Nanobody substitutions against a DUF2019 domain protein

The binder covers a mostly helical surface of a DUF2019 domain-containing protein from an unclassified Rhodoblastus. Aromatic and other nonpolar side chains make up much of this surface, interspersed with lysines, arginines and a few acidic residues. The binder is a 124-residue nanobody that reaches it with all three CDR loops and part of its framework. All structures and binding effects described here are computed, and none has been measured.

Target sequence: MVIKWSQLVIPDLVQEFKQSAMTYYSACDDENFRKQKVKVKHTNKIIEALDCFGAEGRLALVPLLDDPDQGIRVVAAAFLLKRFPEQAIAALEEVRKGPTYFPRMDAWSFLDSYAKGKWCR

Starting nanobody: QVQLQESGGGLVQPGGSLRLSCAASGRIPSNSIMGWFRQAPGKGREFVASISVSSGSTDYTDSVKGRFTISRDNAKNTMYLQMNNLKPEDTATYYCARYIGFDYVDDKTDGVHWGQGTQVTVSS

Here is the predicted structure of the unmutated complex.
């Protein structure tokens, strides 16, 4: 069944965001390329749906910067980096030092892209 | 799709050196991160070092800083890990990987590819 993201309220979108981020990194570990692509698309659709609520939508991701899962932290930071750069940078710097390798590499990549003025999320 | 082939592993005494190579077949996109990882028996796979294809910037886990050096030869499409002053705790299967990060994954771009691994054993 196709999920209708536009019909979900903010708390449900946040829960789907967490699940999508976790599943993406699990798919990286398992070399499941199809699932990696699906979860990137899901995450982008969730963000589009959150943006329909205006600034309140993305603001709802801010608590995820303190989530115990490094994958949730790094993906949330990516979509908060342009709008809430101080908090997002702090989270990315922490994940960049962490033991979980794909979130660590993404944190480094996102900080580099942001510093070069290339970040558009 | 790119394929990765590691070489250069082996048995070495503590304090010794090895250079691992990771040859890539096919084009490595400029937005790739190339990395070395390792997994000791009964342990999870851990990050060792990475290098950005576009910028050449490097990152290392703390336990290998100052001893390991990651580098890449673009002309040979090959990444290296120079491992000096090896210790018994460095014993592991070493894997190379090419990673396209979350932000760059799309319908045409695969995420991560792993090599097959090469054994490094540090023993007296």
């Amino acid at each position: 069944m196709v999920i209708k993201w536009s019909q979900l309220v903010i708390p449900d979108l946040v829960q789907e965001f967490k699940q999508s981020a976790m599943t993406y990194y699990s798919a990286c570990d398992d070399e499941n390329f199809r699932k990696q692509k699906v979860k990137v698309k899901h995450t982008n659709k969730i963000i589009e749906a959150l943006d329909c609520f205006g600034a309140e939508g993305r603001l709802a991701l801010v608590p995820l910067l303190d989530d115990p899962d490094q994958g949730i932290r790094v993906v949330a930071a990516a979509f908060l980096l342009k709008r809430f750069p101080e908090q997002a940078i702090a989270a990315l710097e922490e994940v960049r030092k962490g033991p979980t390798y794909f979130p660590r590499m993404d944190a480094w990549s996102f900080l580099d892209s942001y510093a070069k003025g290339k970040w558009c999320r | 799709q790119v394929q990765l082939q590691e070489s250069g592993g082996g048995l070495v005494q503590p304090g010794g050196s090895l250079r691992l190579s990771c040859a890539a077949s096919g084009r490595i996109p400029s937005n790739s991160i190339m990395g070395w990882f390792r997994q000791a028996p009964g342990k999870g796979r851990e990050f060792v070092a990475s290098i950005s294809v576009s910028s050449g910037s490097t990152d290392y886990t703390d336990s290998v800083k100052g001893r390991f050096t990651i580098s890449r030869d673009n002309a040979k499409n090959t990444m290296y890990l120079q491992m000096n002053n090896l210790k018994p705790e460095d014993t592991a299967t070493y894997y190379c990987a090419r990673y396209i990060g979350f932000d760059y994954v799309d319908d045409k771009t695969d995420g991560v590819h792993w090599g097959q691994g090469t054994q490094v054993t540090v023993s007296s």

Numbering is sequential along each chain and follows no antibody scheme. Each candidate makes one substitution in the parent sequence, meaning the best design so far, and is compared with that parent.

Candidate 1. F102L changes a CDR3 phenylalanine that rests against target Y24, V40, T43, V75 and F79 and forms a backbone hydrogen bond to target D106. The predicted effect on binding is neutral, so the parent sequence stands. Leucine touches target Y24, D106 and F110, giving up the other contacts and the hydrogen bond. The site seems to tolerate a smaller nonpolar residue, though the contacts do not explain why the losses cost so little.

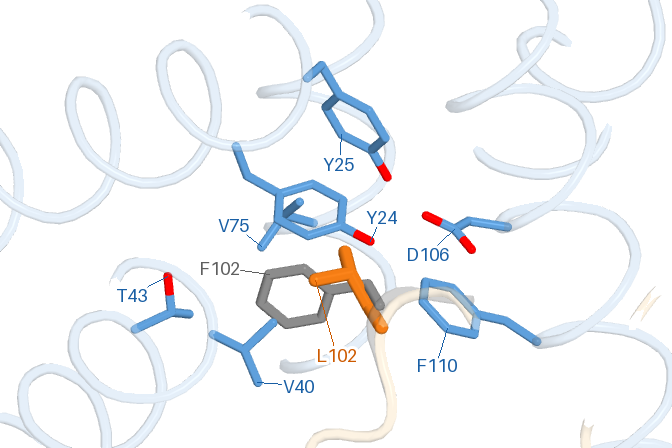
F102L with target Y24, V40, T43, V75, D106 and F110, showing the old side chain in gray, the new one in orange and target residues in blue. Dashes in these pictures mark polar contacts in a single prediction; the discussion ignores those that don't recur across predictions.

Candidate 2. D103L replaces a CDR3 aspartate that lies against target W119 and forms a salt bridge with target R121. This substitution is predicted to strengthen the interaction, and it enters the parent sequence. Leucine still touches both residues, adds target F79 and F110, and makes a backbone hydrogen bond to R121. These aromatic surroundings probably suit a longer side chain better than a short carboxylate, which is costly to strip of water.

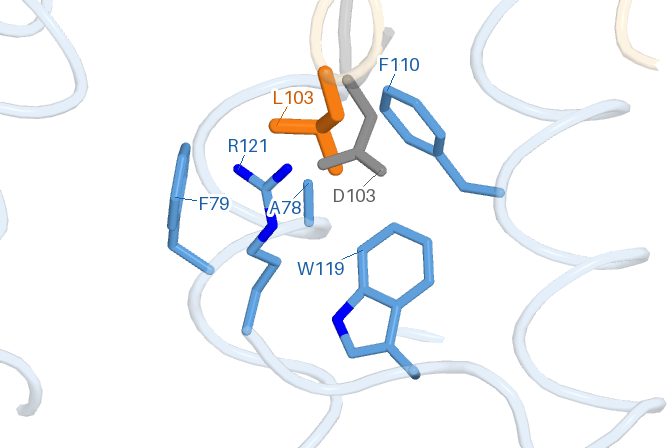
D103L with target A78, F79, F110, W119 and R121.

Candidate 3. Y99R alters a CDR3 tyrosine that hydrogen-bonds to target Y24 and D106 and sits against target F102 and M105. Modelled binding is far weaker than that of the parent sequence, and the tyrosine stays. Arginine retains the F102 and M105 contacts but makes neither hydrogen bond, and binder G111 loses its backbone bond to target Q36. New bonds from binder S54 to target D112 and K116 do not compensate. The likely explanation is that tyrosine supplies both a flat packing surface and a well-placed hydroxyl, which a flexible cation cannot reproduce.

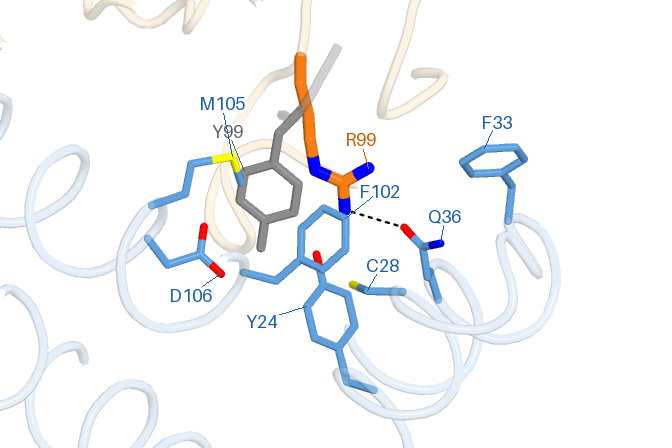
Y99R with target Y24, Q36, F102, M105 and D106.

Candidate 4. T109Y enlarges a CDR3 threonine that only grazes target K37. The computed effect is neutral for binding, and the substitution is set aside. Tyrosine reaches target F33, Q36 and K37 and hydrogen-bonds to Q36, while binder S55 and S57 gain bonds to target D112. However, binder D110 loses its contact with F33 and its salt bridge to K37, so gains and losses may cancel.

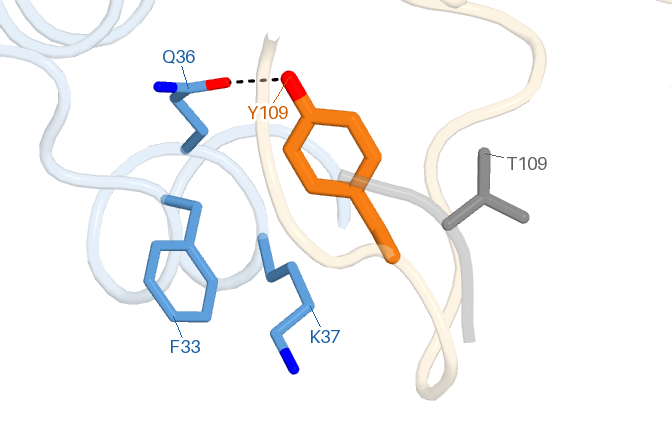
T109Y with target F33, Q36 and K37.

Candidate 5. S50T adds a methyl group to a CDR2 serine at the fringe of target M105. It is expected to leave the interaction essentially alone, and the parent sequence is retained. Threonine meets target W108, but binder F47 loses contact with target Y101 and M105. The extra bulk appears to redistribute the packing without improving it.

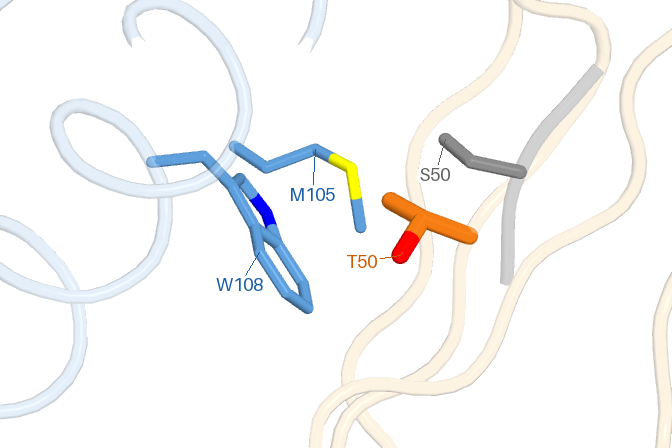
S50T with target M105 and W108.

Candidate 6. I33F changes a CDR1 isoleucine nestled against target M105 and W108. Predicted binding is on par with the parent sequence, which keeps its isoleucine. The ring holds on to W108 and exchanges M105 for target S109, suggesting that more nonpolar surface alone offers little here.

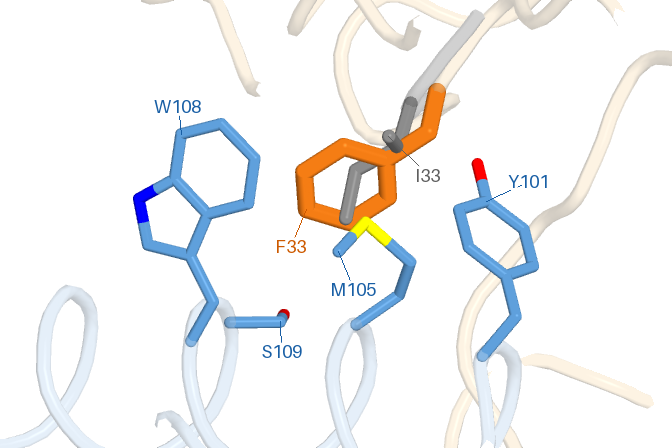
I33F with target Y101, M105, W108 and S109.

Candidate 7. G111L puts a side chain on a CDR3 glycine whose backbone hydrogen-bonds to target Q36. The predicted effect is unfavorable for binding, so glycine remains. Leucine contacts target Y24 and Q36, but the backbone bond disappears, as does the packing of binder V105 on target Y24 and binder V112 on target C28. The bulky side chain probably pushes this stretch of loop out of its close fit.

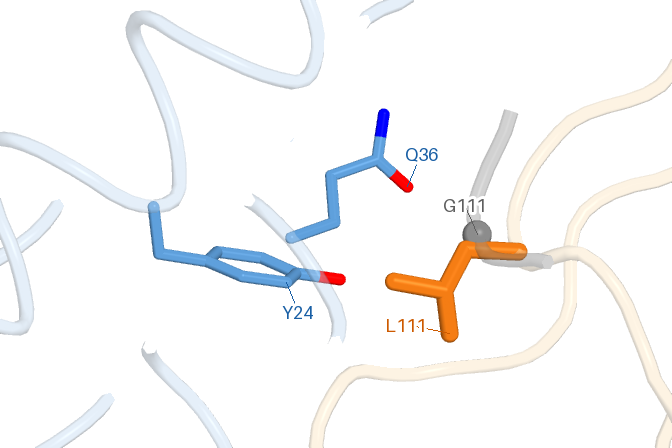
G111L with target Y24 and Q36.

Candidate 8. L103R replaces the CDR3 leucine that lies among target F79, F110, W119 and R121. In the model, the interaction is about as strong as before, and leucine is kept. Arginine still contacts F110 and W119 and hydrogen-bonds to target S113 and the backbone of target K118, while binder Y104 loses its own bond to S113. Its long aliphatic stem may stand in for leucine, with the charged tip finding polar partners beyond the rings.

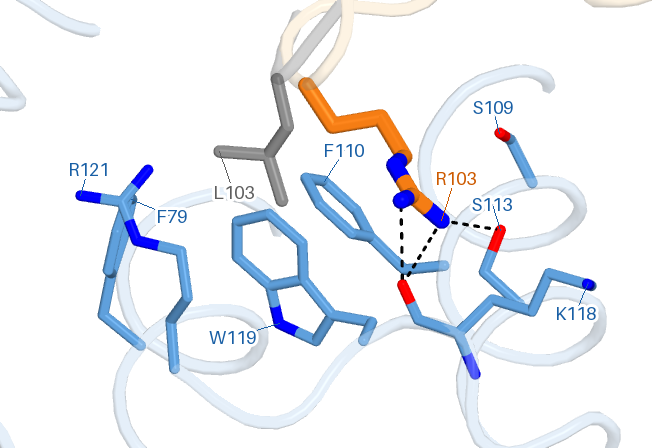
L103R with target F79, F110, S113, K118, W119 and R121.

Candidate 9. T109E introduces a negative charge at the CDR3 threonine that skirts target K37. Modelled binding matches that of the parent sequence, and the substitution is not carried forward. Glutamate remains at the margin of K37 and forms no salt bridge, presumably staying mostly in solvent.

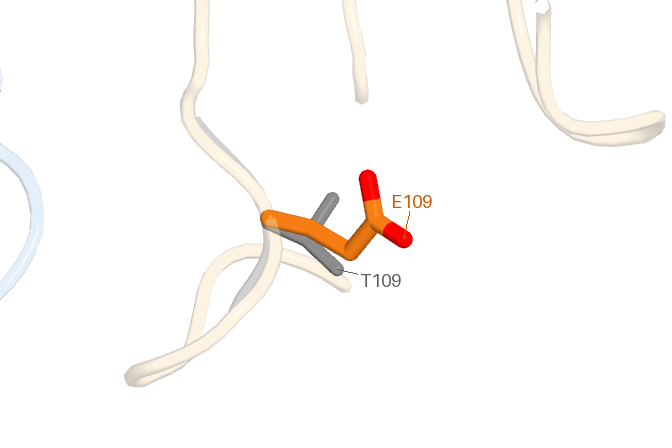
T109E, with no target residue close enough to be drawn.

Candidate 10. L103I swaps in an isomer of the leucine that contacts target F79, F110, W119 and R121. The predicted effect is neutral, leaving the parent sequence unchanged. Isoleucine preserves the packing on F110 and W119 and the backbone bond to R121, although the F79 contact and the bond from binder Y104 to target S113 are lost. Leucine, arginine and isoleucine all reach F110 and W119, whereas aspartate misses F110, so covering both rings may be what counts.

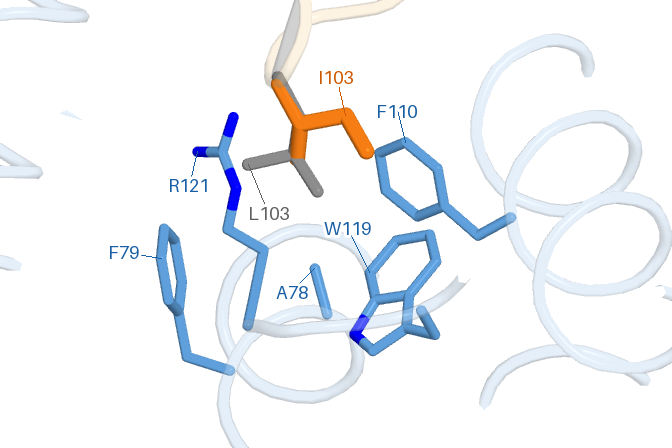
L103I with target A78, F79, F110, W119 and R121.

Candidate 11. D106K reverses the charge of a binder CDR3 aspartate that hardly meets target K37. The substitution is predicted to leave the interaction much as it is, and it is not adopted. Lysine is equally peripheral, but binder D107 loses its backbone bond to K37 and its salt bridge to target K41. Those links may be too exposed to solvent to contribute much.

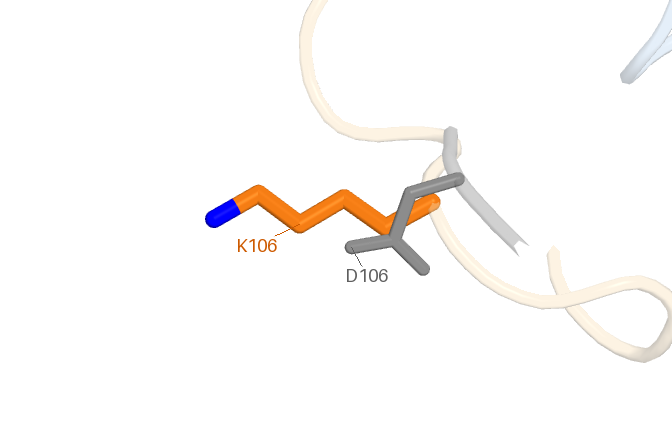
D106K, with no target residue near enough to be shown.

Candidate 12. D59W replaces a CDR2 aspartate that forms a salt bridge with target R104. Computed binding is weaker than that of the parent sequence, so aspartate stays. Tryptophan lies against target W108 and leaves R104 without this charged partner. The ion pair appears to be worth more here than an aromatic contact.

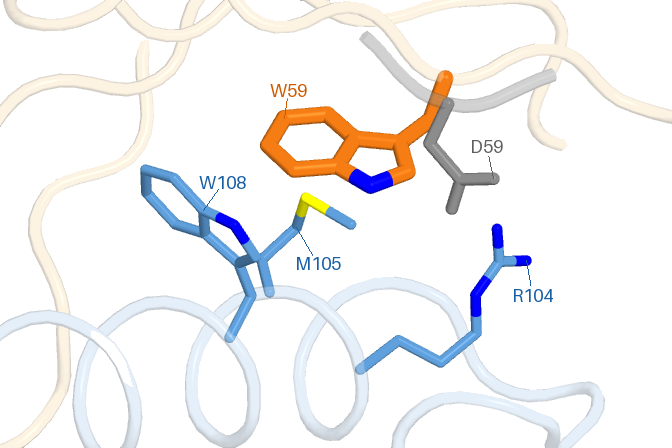
D59W with target R104, M105 and W108.

Candidate 13. I33Q places a polar amide at the CDR1 position where isoleucine contacts target M105 and W108. The predicted effect is favorable for binding, and the substitution joins D103L in the parent sequence. Glutamine gives up W108 but still rests on M105 and hydrogen-bonds to its backbone. In the framework, binder R45 gains contact with target Y101 and binder Y60 a backbone bond to target R104, while binder F47 loses M105. The bond to M105, which neither isoleucine nor phenylalanine can make with its side chain, plausibly accounts for the gain.

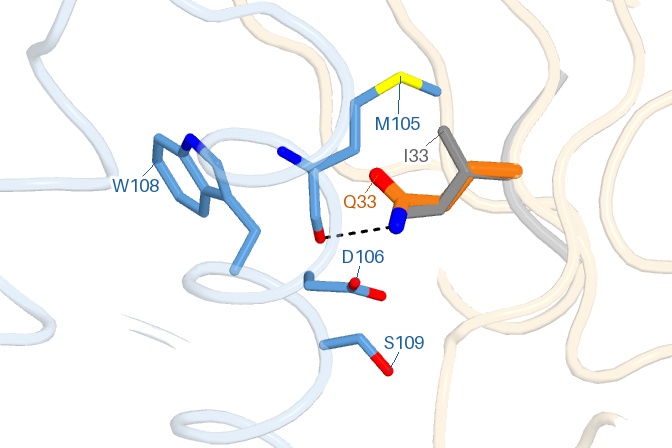
I33Q with target M105, D106, W108 and S109.

Candidate 14. T109V exchanges a hydroxyl for a methyl on the CDR3 threonine at the edge of target K37. It is predicted to weaken the interaction, and threonine is retained. Valine stays just as distant, so the contacts do not explain the result. Threonine, tyrosine and glutamate all carry a polar group, which may suit this apparently exposed position.

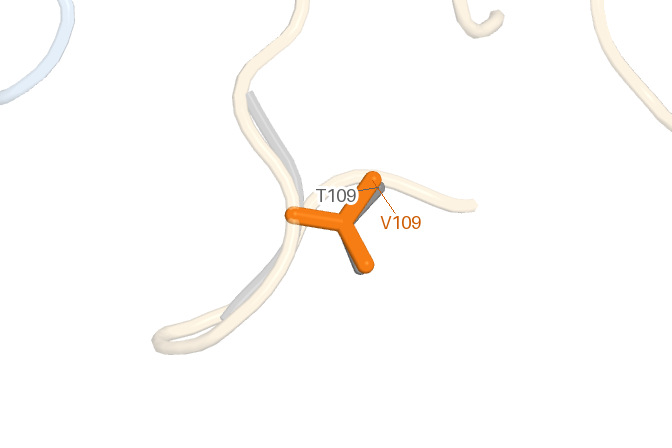
T109V, with no target residue within drawing range.

Candidate 15. G101A adds a methyl group to a CDR3 glycine that lightly brushes target Y24 and D106. Predicted binding is stronger than that of the parent sequence, and the substitution is carried forward. Alanine also comes near target S109 and F110, but all its contacts remain marginal. Binder F37 gains target F102 and binder F47 regains target M105, while binder F102 loses target F79. Direct contacts explain little, and the methyl may instead fill a small gap or stiffen the loop.

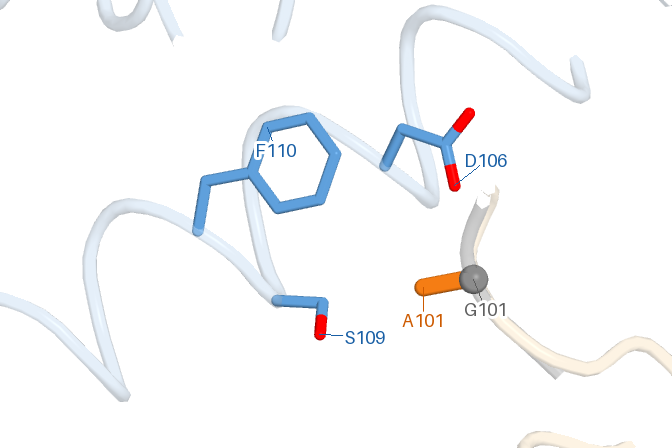
G101A with target D106, S109 and F110.

The best design overall is I33Q+G101A+D103L. It is predicted to bind far better than the starting nanobody, and its interface is modelled with confidence.

Final nanobody: QVQLQESGGGLVQPGGSLRLSCAASGRIPSNSQMGWFRQAPGKGREFVASISVSSGSTDYTDSVKGRFTISRDNAKNTMYLQMNNLKPEDTATYYCARYIAFLYVDDKTDGVHWGQGTQVTVSS

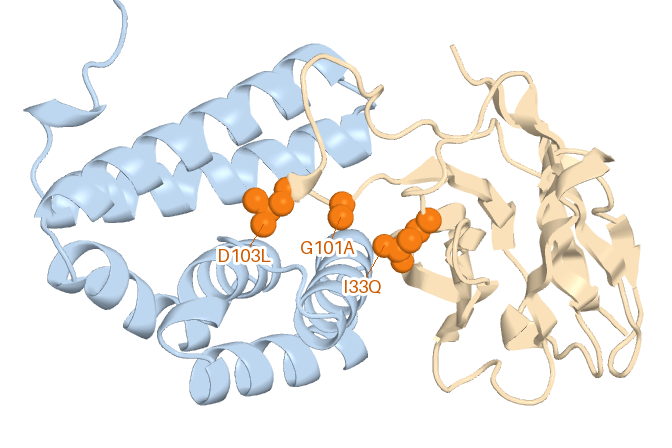
The final complex, with the target in pale blue, the binder in pale orange and the side chains that differ from the start as orange spheres.

Against this target, the predictions favor a CDR3 that covers the aromatic surface while keeping a few well-placed hydrogen bonds. Binder position 99 suits a tyrosine that packs on target F102 and M105 and bonds to target D106. Binder 103 suits a side chain that reaches target F110 and W119, with leucine, isoleucine and arginine comparable. Binder 102 accepts phenylalanine or leucine, and binder 101 does better with alanine than glycine. Outside CDR3, the predictions favor glutamine at binder 33 for the backbone of target M105, and aspartate at binder 59 for target R104. Framework residues F37, F47 and W114 complete the cover around target Y101, although none is varied here.

The choices to avoid, on these predictions, are arginine at binder 99 above all, then aspartate at 103, tryptophan at 59, leucine in place of G111, and valine at 109. Changing charge at binder 106 or 109, or simply adding bulk at 33 or 50, brings no predicted gain.